# A nanobody interface with an OmpR/PhoB-type domain

The site posed a problem of mixed chemistry: a binder had to cover leucine and alanine side chains while accommodating the charged groups and exposed backbone around them. The target was an OmpR/PhoB-type domain-containing protein from Phytohabitans, possibly represented by one domain only, and the binder was a 123-residue nanobody. All structures and binding outcomes described here were computed, and none came from an assay.

Target sequence: MLRWLDREVELTRLEHDFLHRLLDAPGQVLTYERLHLEVWGNQHLGRGSDIHSVVRRVRRKLAEVQAAATIHAVRGVGFRLTAA

Starting nanobody: QVQLQESGGGLVQAGSSLRLACAATGSISSIGIMGWYRQAPGKQRGMVAIITSGGRINYADSVKGRFTISRDNAKNTVYLQMNSLKPEDTATYYCHASKHPYFILEGSGFEYWGQGTQVTVSS

Predicted structure:
């Protein structure tokens, strides 16, 4: 469950773990490779398609609860969580 | 880990006031969100009021104008002033804290709950 104020939305396990890793290092860029290792539990090189789908869904869910944070894409590198 | 210690609950007549307090202690350098939730028997736990470390406040519609939340960031303590109490305010009130100030992620280990304090409002 992702919650803000009186709003809530369900997360899949993958979405939860992805967001958890970004919360551990707020404002830091986590690379595609690091996210694959830490969230998917294996070492993937160059496979960003599953990450982009998870990011898209998490961004939508953050907007749904009107959270004061966003996921910023660093093109070709990875993603970071930034406060609004 | 963080422990939340609630105080100030009790049994009062309708129209009375109560002040709840909740102190966060333990191994945490800062807390981004503190607030109060309540649960009446047979009901789901619901948000009453929250306050961020930056001072942003939100209330449930049912308590707006009657309840006031405030926070002492240096002490990691939150207060709930409850005025004009009604029998429908009867519930167990739970203190809640979240490390991060922008949303709550359940199951992350970044949120904490108190044991609850009973508020009972008789007519």

Residues are numbered sequentially along each chain, not by an antibody scheme. In the starting model, the nanobody's CDR3 loop ran along the target's N-terminal strand and the helix bearing His16 to Asp24, while CDR1, CDR2 and the framework met target residues Arg3 to Asp6. Each trial changed the nanobody and was compared with the parent sequence, the best design up to that point.

## CDR2 and the edge of the helix

With tryptophan in place of Ile50 in CDR2, binding probably deteriorated. Isoleucine had rested against the target's Leu5, whereas the variant could not be placed reliably on the target. The indole may have been too bulky for this position.

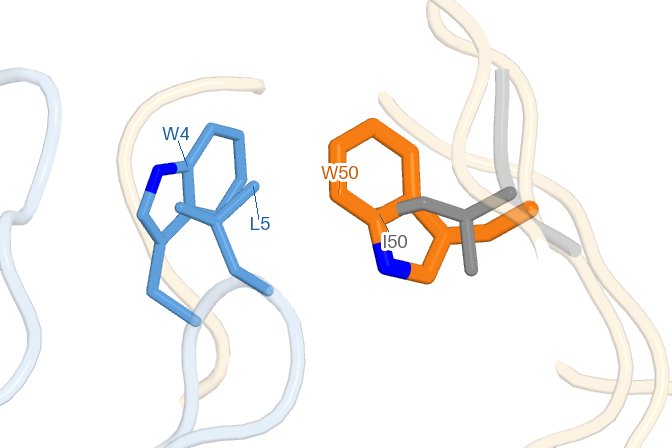
Tryptophan in place of Ile50 near target Trp4 and Leu5, with the old side chain gray, the new one orange and target residues blue. Here and below, any dashes link polar atoms that lie close in one sampled model; the text goes by what most predictions agree on, which may be fewer bonds.

When phenylalanine in place of Asn58 (CDR2) was introduced with glutamine in place of Phe110 (CDR3), the predicted verdict was improvement. Phe58 kept the contact with target Leu5 and added Trp4, and framework Met47 also reached Leu5. Gln110 only grazed target Leu23 and Asp24, where phenylalanine had covered both and His20. Better nonpolar burial around Leu5 was plausible, although the trial could not separate the changes. Both were carried forward.

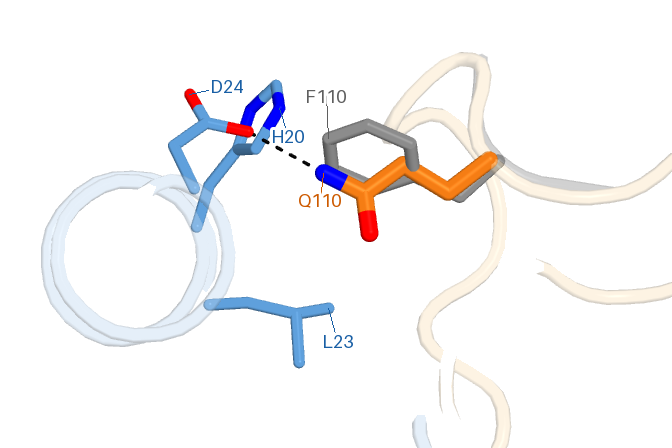
Glutamine in place of Phe110, with target His20, Leu23 and Asp24.

## CDR3 across the strands and helix

Methionine in place of Tyr102 moved predicted binding in neither direction. It retained target Ala69 and Ala83 but lost Ala68, including a hydrogen bond between the backbones. A long nonpolar side chain apparently sufficed in this background, but tyrosine was kept.

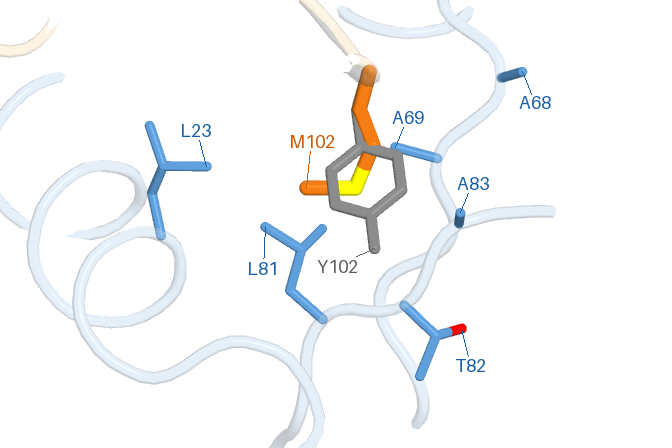
Methionine in place of Tyr102, with target Ala68, Ala69 and Ala83.

The modelled interaction was essentially unaffected by tyrosine in place of Glu106 together with valine in place of Ser108. Tyr106 exchanged a salt bridge to target Arg3 for hydrogen bonds to Arg3 and Glu8, preserving the backbone bonds with Met1 and His16. Val108 still touched target His20 but lost its backbone hydrogen bond to it. Gains and losses may have cancelled, and neither change was adopted.

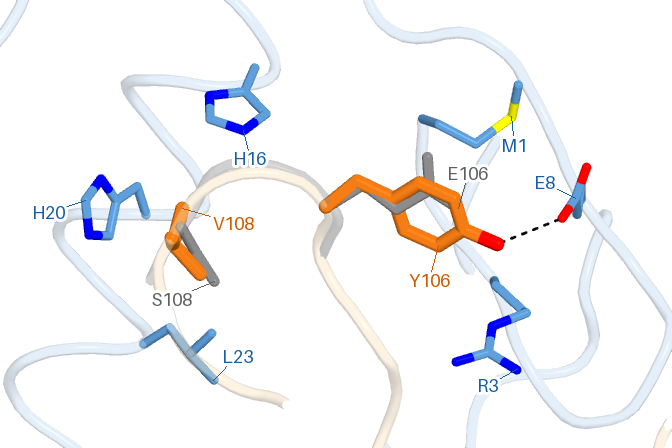
Tyrosine in place of Glu106 and valine in place of Ser108, with target Met1, Arg3, Glu8, His16 and His20.

For leucine in place of Gly107, binding probably weakened. Leucine lay against target His16 and His20, where glycine had only skimmed His16. However, the nanobody's Leu105 lost target Leu19, Glu106 its backbone bond to His16, and Ser108 its packing against His20. The added bulk seemed to displace its neighbours.

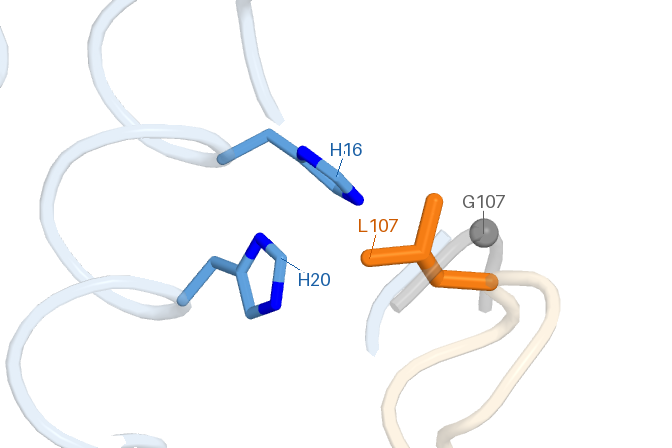
Leucine in place of Gly107, with target His16 and His20.

When valine was introduced in place of Ile104, the computed verdict was no change. Both packed against target Arg3 and formed a backbone hydrogen bond with it, although the nanobody's Ile50 lost touch with target Trp4. Both side chains are β-branched and suit an extended backbone, which may explain the tolerance. Isoleucine stayed.

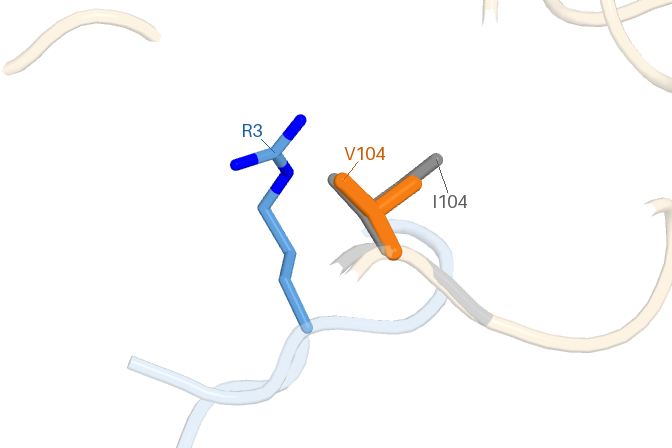
Valine in place of Ile104, with target Arg3.

Tyrosine in place of Leu105 sent predicted binding sharply downward. Leucine had nestled among target His16, Leu19, His20 and Leu23, and the variant yielded no dependable complex. This recess in the helix probably could not accept a longer side chain with a polar tip.

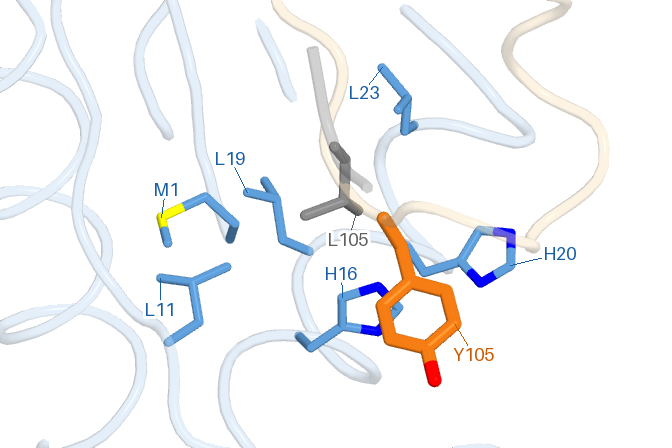
Tyrosine in place of Leu105, laid onto the parent's pose, with target His16, Leu19, His20 and Leu23.

## The surface around target Leu23

The modelled interaction benefited from tyrosine in place of Gln110. Where glutamine had scarcely engaged the helix, the ring lay on target Leu23 and the side chain hydrogen-bonded to Asp24. Tyrosine's nonpolar face and hydroxyl apparently suited this pair, even though the nanobody's Ile50 and Phe58 lost target Trp4. The change entered the parent sequence.

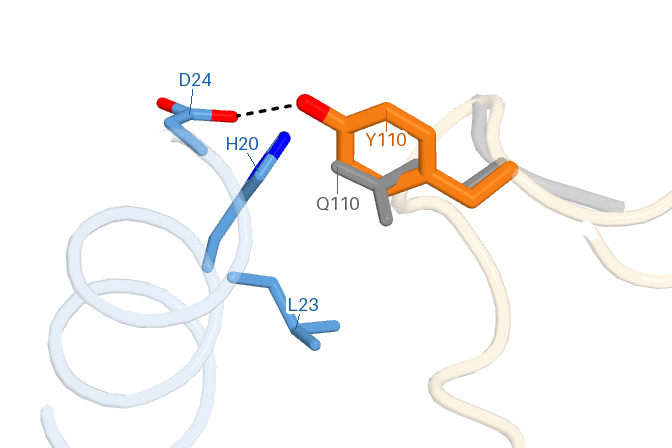
Tyrosine in place of Gln110, with target His20, Leu23 and Asp24.

With leucine in place of Phe103, binding was likely impaired. Phenylalanine had filled a pocket lined by target Leu2, Leu19, Leu23, Leu62, Ala67, Ala69 and Leu81. Leucine reached only Leu2 and Leu23, and the nanobody's Tyr110 slipped off Leu23. Hydrophobicity without the ring's reach appeared insufficient.

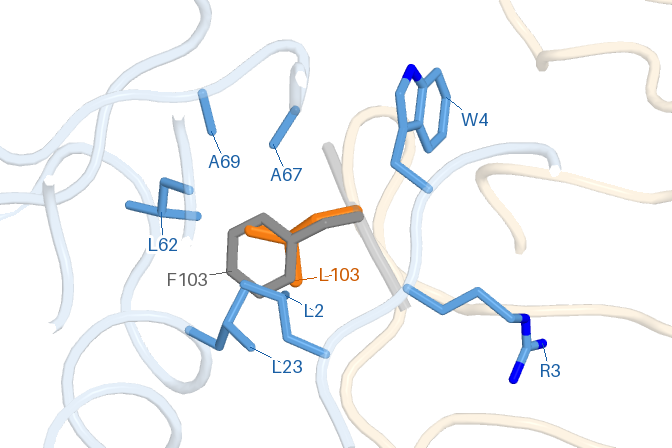
Leucine in place of Phe103, with target Leu2, Leu23, Leu62, Ala67 and Ala69.

Introducing arginine in place of His100 brought a predicted improvement, and the change was retained. Both residues touched target Leu23 and hydrogen-bonded to its backbone, while arginine gave up Pro26. The contacts did not explain the gain, though a positive charge near target Asp24 might have helped.

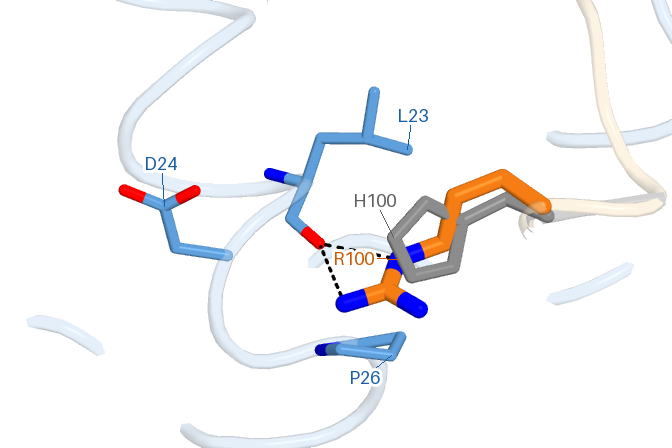
Arginine in place of His100, with target Leu23, Asp24 and Pro26.

For lysine in place of Tyr110, the predicted direction was steeply downward. Despite its complementary charge, lysine hardly reached target Asp24 and left Leu23. The nanobody's Tyr102 also lost its backbone bond with target Ala68 and its contacts with Ala69 and Leu81, suggesting that Tyr110 helped to seat the wider loop.

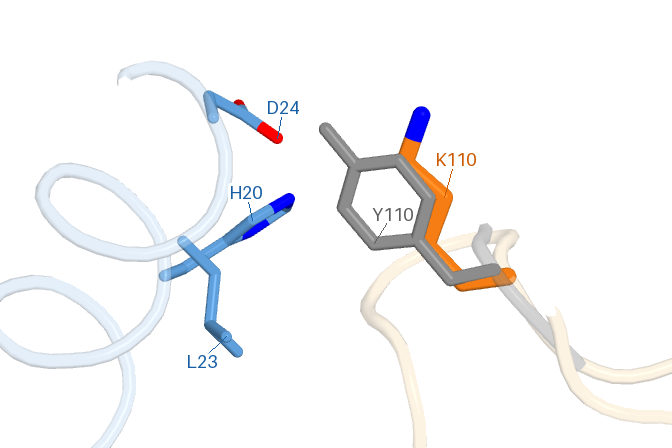
Lysine in place of Tyr110, with target His20, Leu23 and Asp24.

## CDR3 beside target Arg3 and His16

The computed interaction suffered with asparagine in place of His96 and arginine in place of Gly107. Asn96 lost histidine's hydrogen bond to target Arg3. Arg107 leaned on target His16 and His20 and formed a salt bridge with Asp17, but the backbone bonds from nanobody Tyr102 to Ala68 and Ser108 to His20 disappeared. Either change could have been responsible, although the result echoed that of leucine at 107.

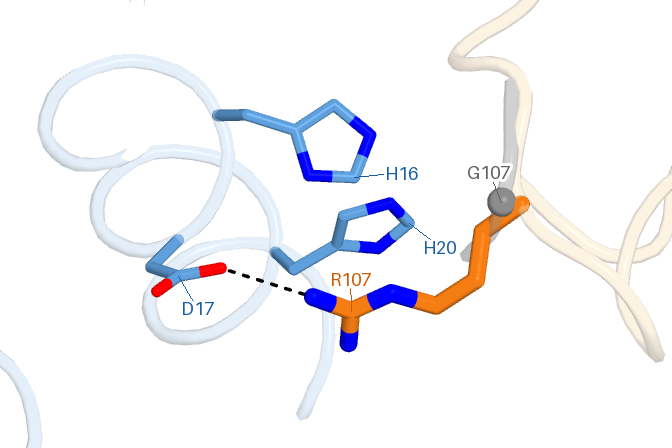
Arginine in place of Gly107, with target His16, Asp17 and His20.

With valine in place of Glu106, binding probably persisted unchanged. The salt bridge to target Arg3 vanished, while the backbone bonds with Met1 and His16 survived. As in the tyrosine variant, the main chain seemed to matter more than the charge. Glutamate was kept.

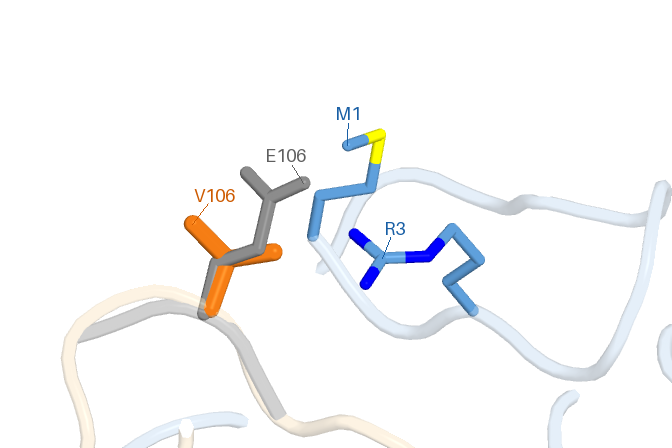
Valine in place of Glu106, with target Met1 and Arg3.

## The alanine patch and the flanking contacts

When arginine in place of Tyr102 accompanied serine in place of Tyr110, the predicted verdict was severe impairment. In this parent sequence, Tyr102 covered target Pro26, Ala68, Ala69, Leu81 and Ala83, whereas arginine touched only Ala68 and Ala84. Ser110 made no lasting contact, and the nanobody's Phe103 lost target Leu19, Leu62 and Leu81. Removing both rings may have loosened the phenylalanine in its pocket.

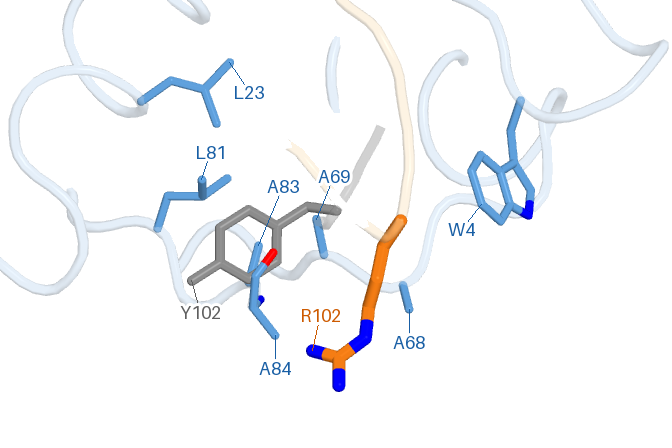
Arginine in place of Tyr102, with target Ala68, Ala69, Leu81, Ala83 and Ala84.

Histidine in place of Tyr102 turned predicted binding downward. It kept target Ala68 and Ala83 but lost Pro26, Ala69, Leu81 and the backbone bond with Ala68. Since methionine had been tolerated earlier, the smaller ring's polarity and limited reach were likelier causes than the missing bond alone.

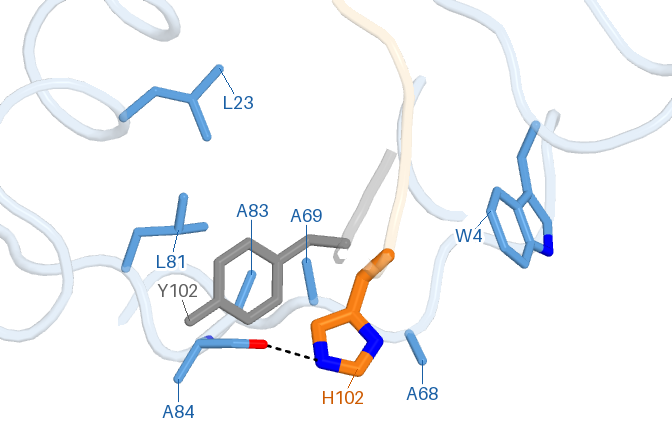
Histidine in place of Tyr102, with target Ala68, Ala69, Leu81 and Ala83.

The modelled interaction suffered greatly with valine in place of Tyr102 and leucine in place of Tyr110. Val102 still met target Ala68, Ala69 and Ala83 but lost Pro26, Leu81 and the backbone bond. Leu110 retained target Leu23 but could not hydrogen-bond to Asp24. Smaller aliphatic groups thus seemed poor substitutes for the pair, though their separate costs were unknown.

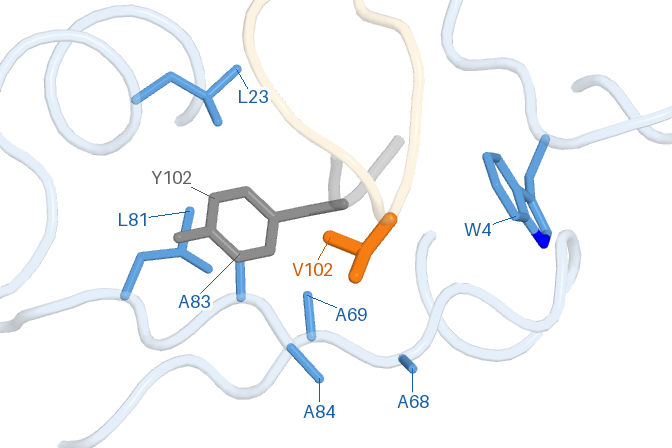
Valine in place of Tyr102, with target Ala68, Ala69, Leu81 and Ala83.

For arginine in place of Leu105, binding probably deteriorated a great deal. As with tyrosine, no trustworthy binding geometry emerged. The recess by target Leu19 and Leu23 appeared to require a compact nonpolar occupant.

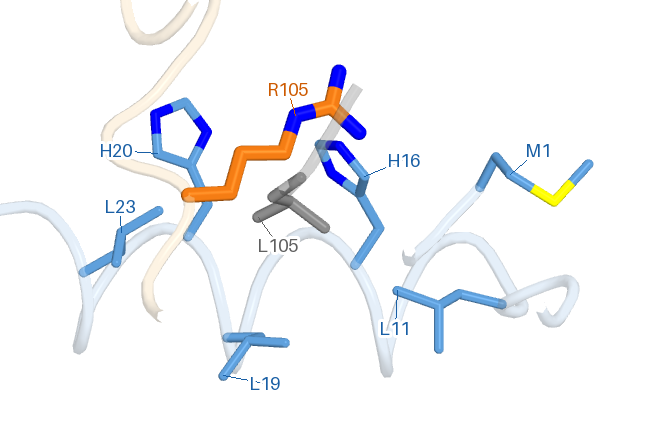
Arginine in place of Leu105, laid onto the parent's pose, with target His16, Leu19, His20 and Leu23.

When glutamine was introduced in place of Phe58, the computed verdict was impairment. Both touched target Leu5, so the contacts alone did not account for the difference. An aromatic face presumably buried that leucine better than an amide, consistent with Phe58 having contributed to the earlier paired gain.

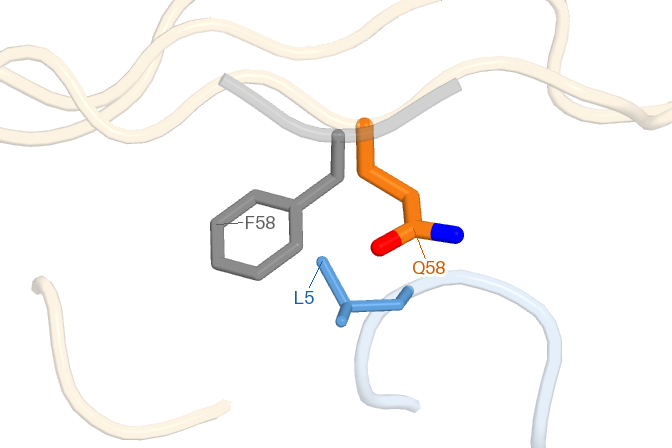
Glutamine in place of Phe58, with target Leu5.

Asparagine in place of Arg100 with leucine in place of Tyr102 lowered predicted binding. Asn100 touched target Leu23 without bonding to its backbone, and Leu102 kept only Ala69 and Ala83. The nanobody's His96 and Glu111 also lost their polar links to target Arg3. The loss could not be assigned to either change.

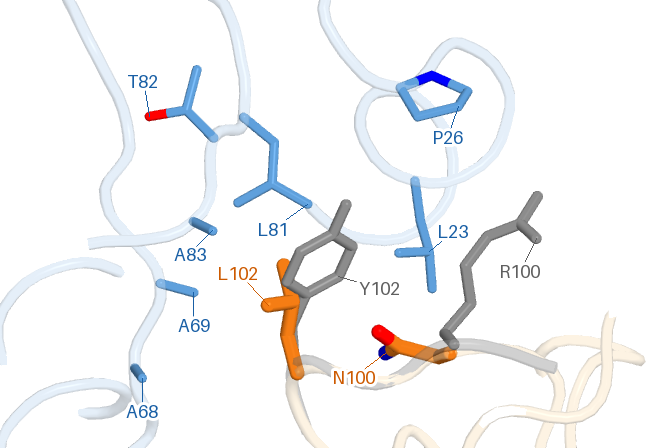
Asparagine in place of Arg100 and leucine in place of Tyr102, with target Leu23, Pro26, Ala68, Ala69 and Ala83.

## What the site asked of a binder

The best design carried phenylalanine in place of Asn58, arginine in place of His100 and tyrosine in place of Phe110. It was predicted to bind far better than the starting nanobody, with a confidently modelled interface.

Final nanobody: QVQLQESGGGLVQAGSSLRLACAATGSISSIGIMGWYRQAPGKQRGMVAIITSGGRIFYADSVKGRFTISRDNAKNTVYLQMNSLKPEDTATYYCHASKRPYFILEGSGYEYWGQGTQVTVSS

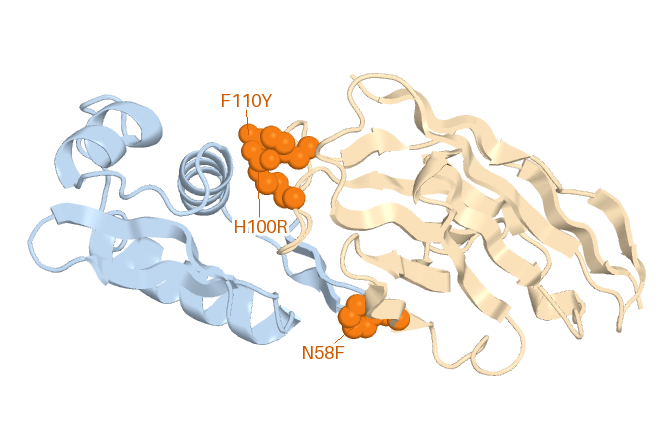
The final complex, with the target pale blue, the nanobody pale orange and side chains that differ from the start as orange spheres.

The predictions favored a nonpolar core in CDR3, with Phe103 filling the target's leucine-lined pocket and Leu105 fitted against its helix. Around that core they favored Tyr110 spanning target Leu23 and Asp24, Arg100 at the Leu23 backbone, and tyrosine at 102 over the alanine patch, where methionine was also tolerated in an earlier parent sequence. In CDR2, they favored Ile50 and Phe58 against target Leu5.

Nanobody positions 104 and 106 bonded through their backbones and accepted the side chains tried. The predictions argued against added bulk at 50 or 107, long polar or charged groups at 105, a smaller residue at 103, histidine at 102, lysine at 110 and glutamine at 58. Overall, they favored fitted nonpolar surfaces with well-placed hydrogen bonds over charge pairing alone.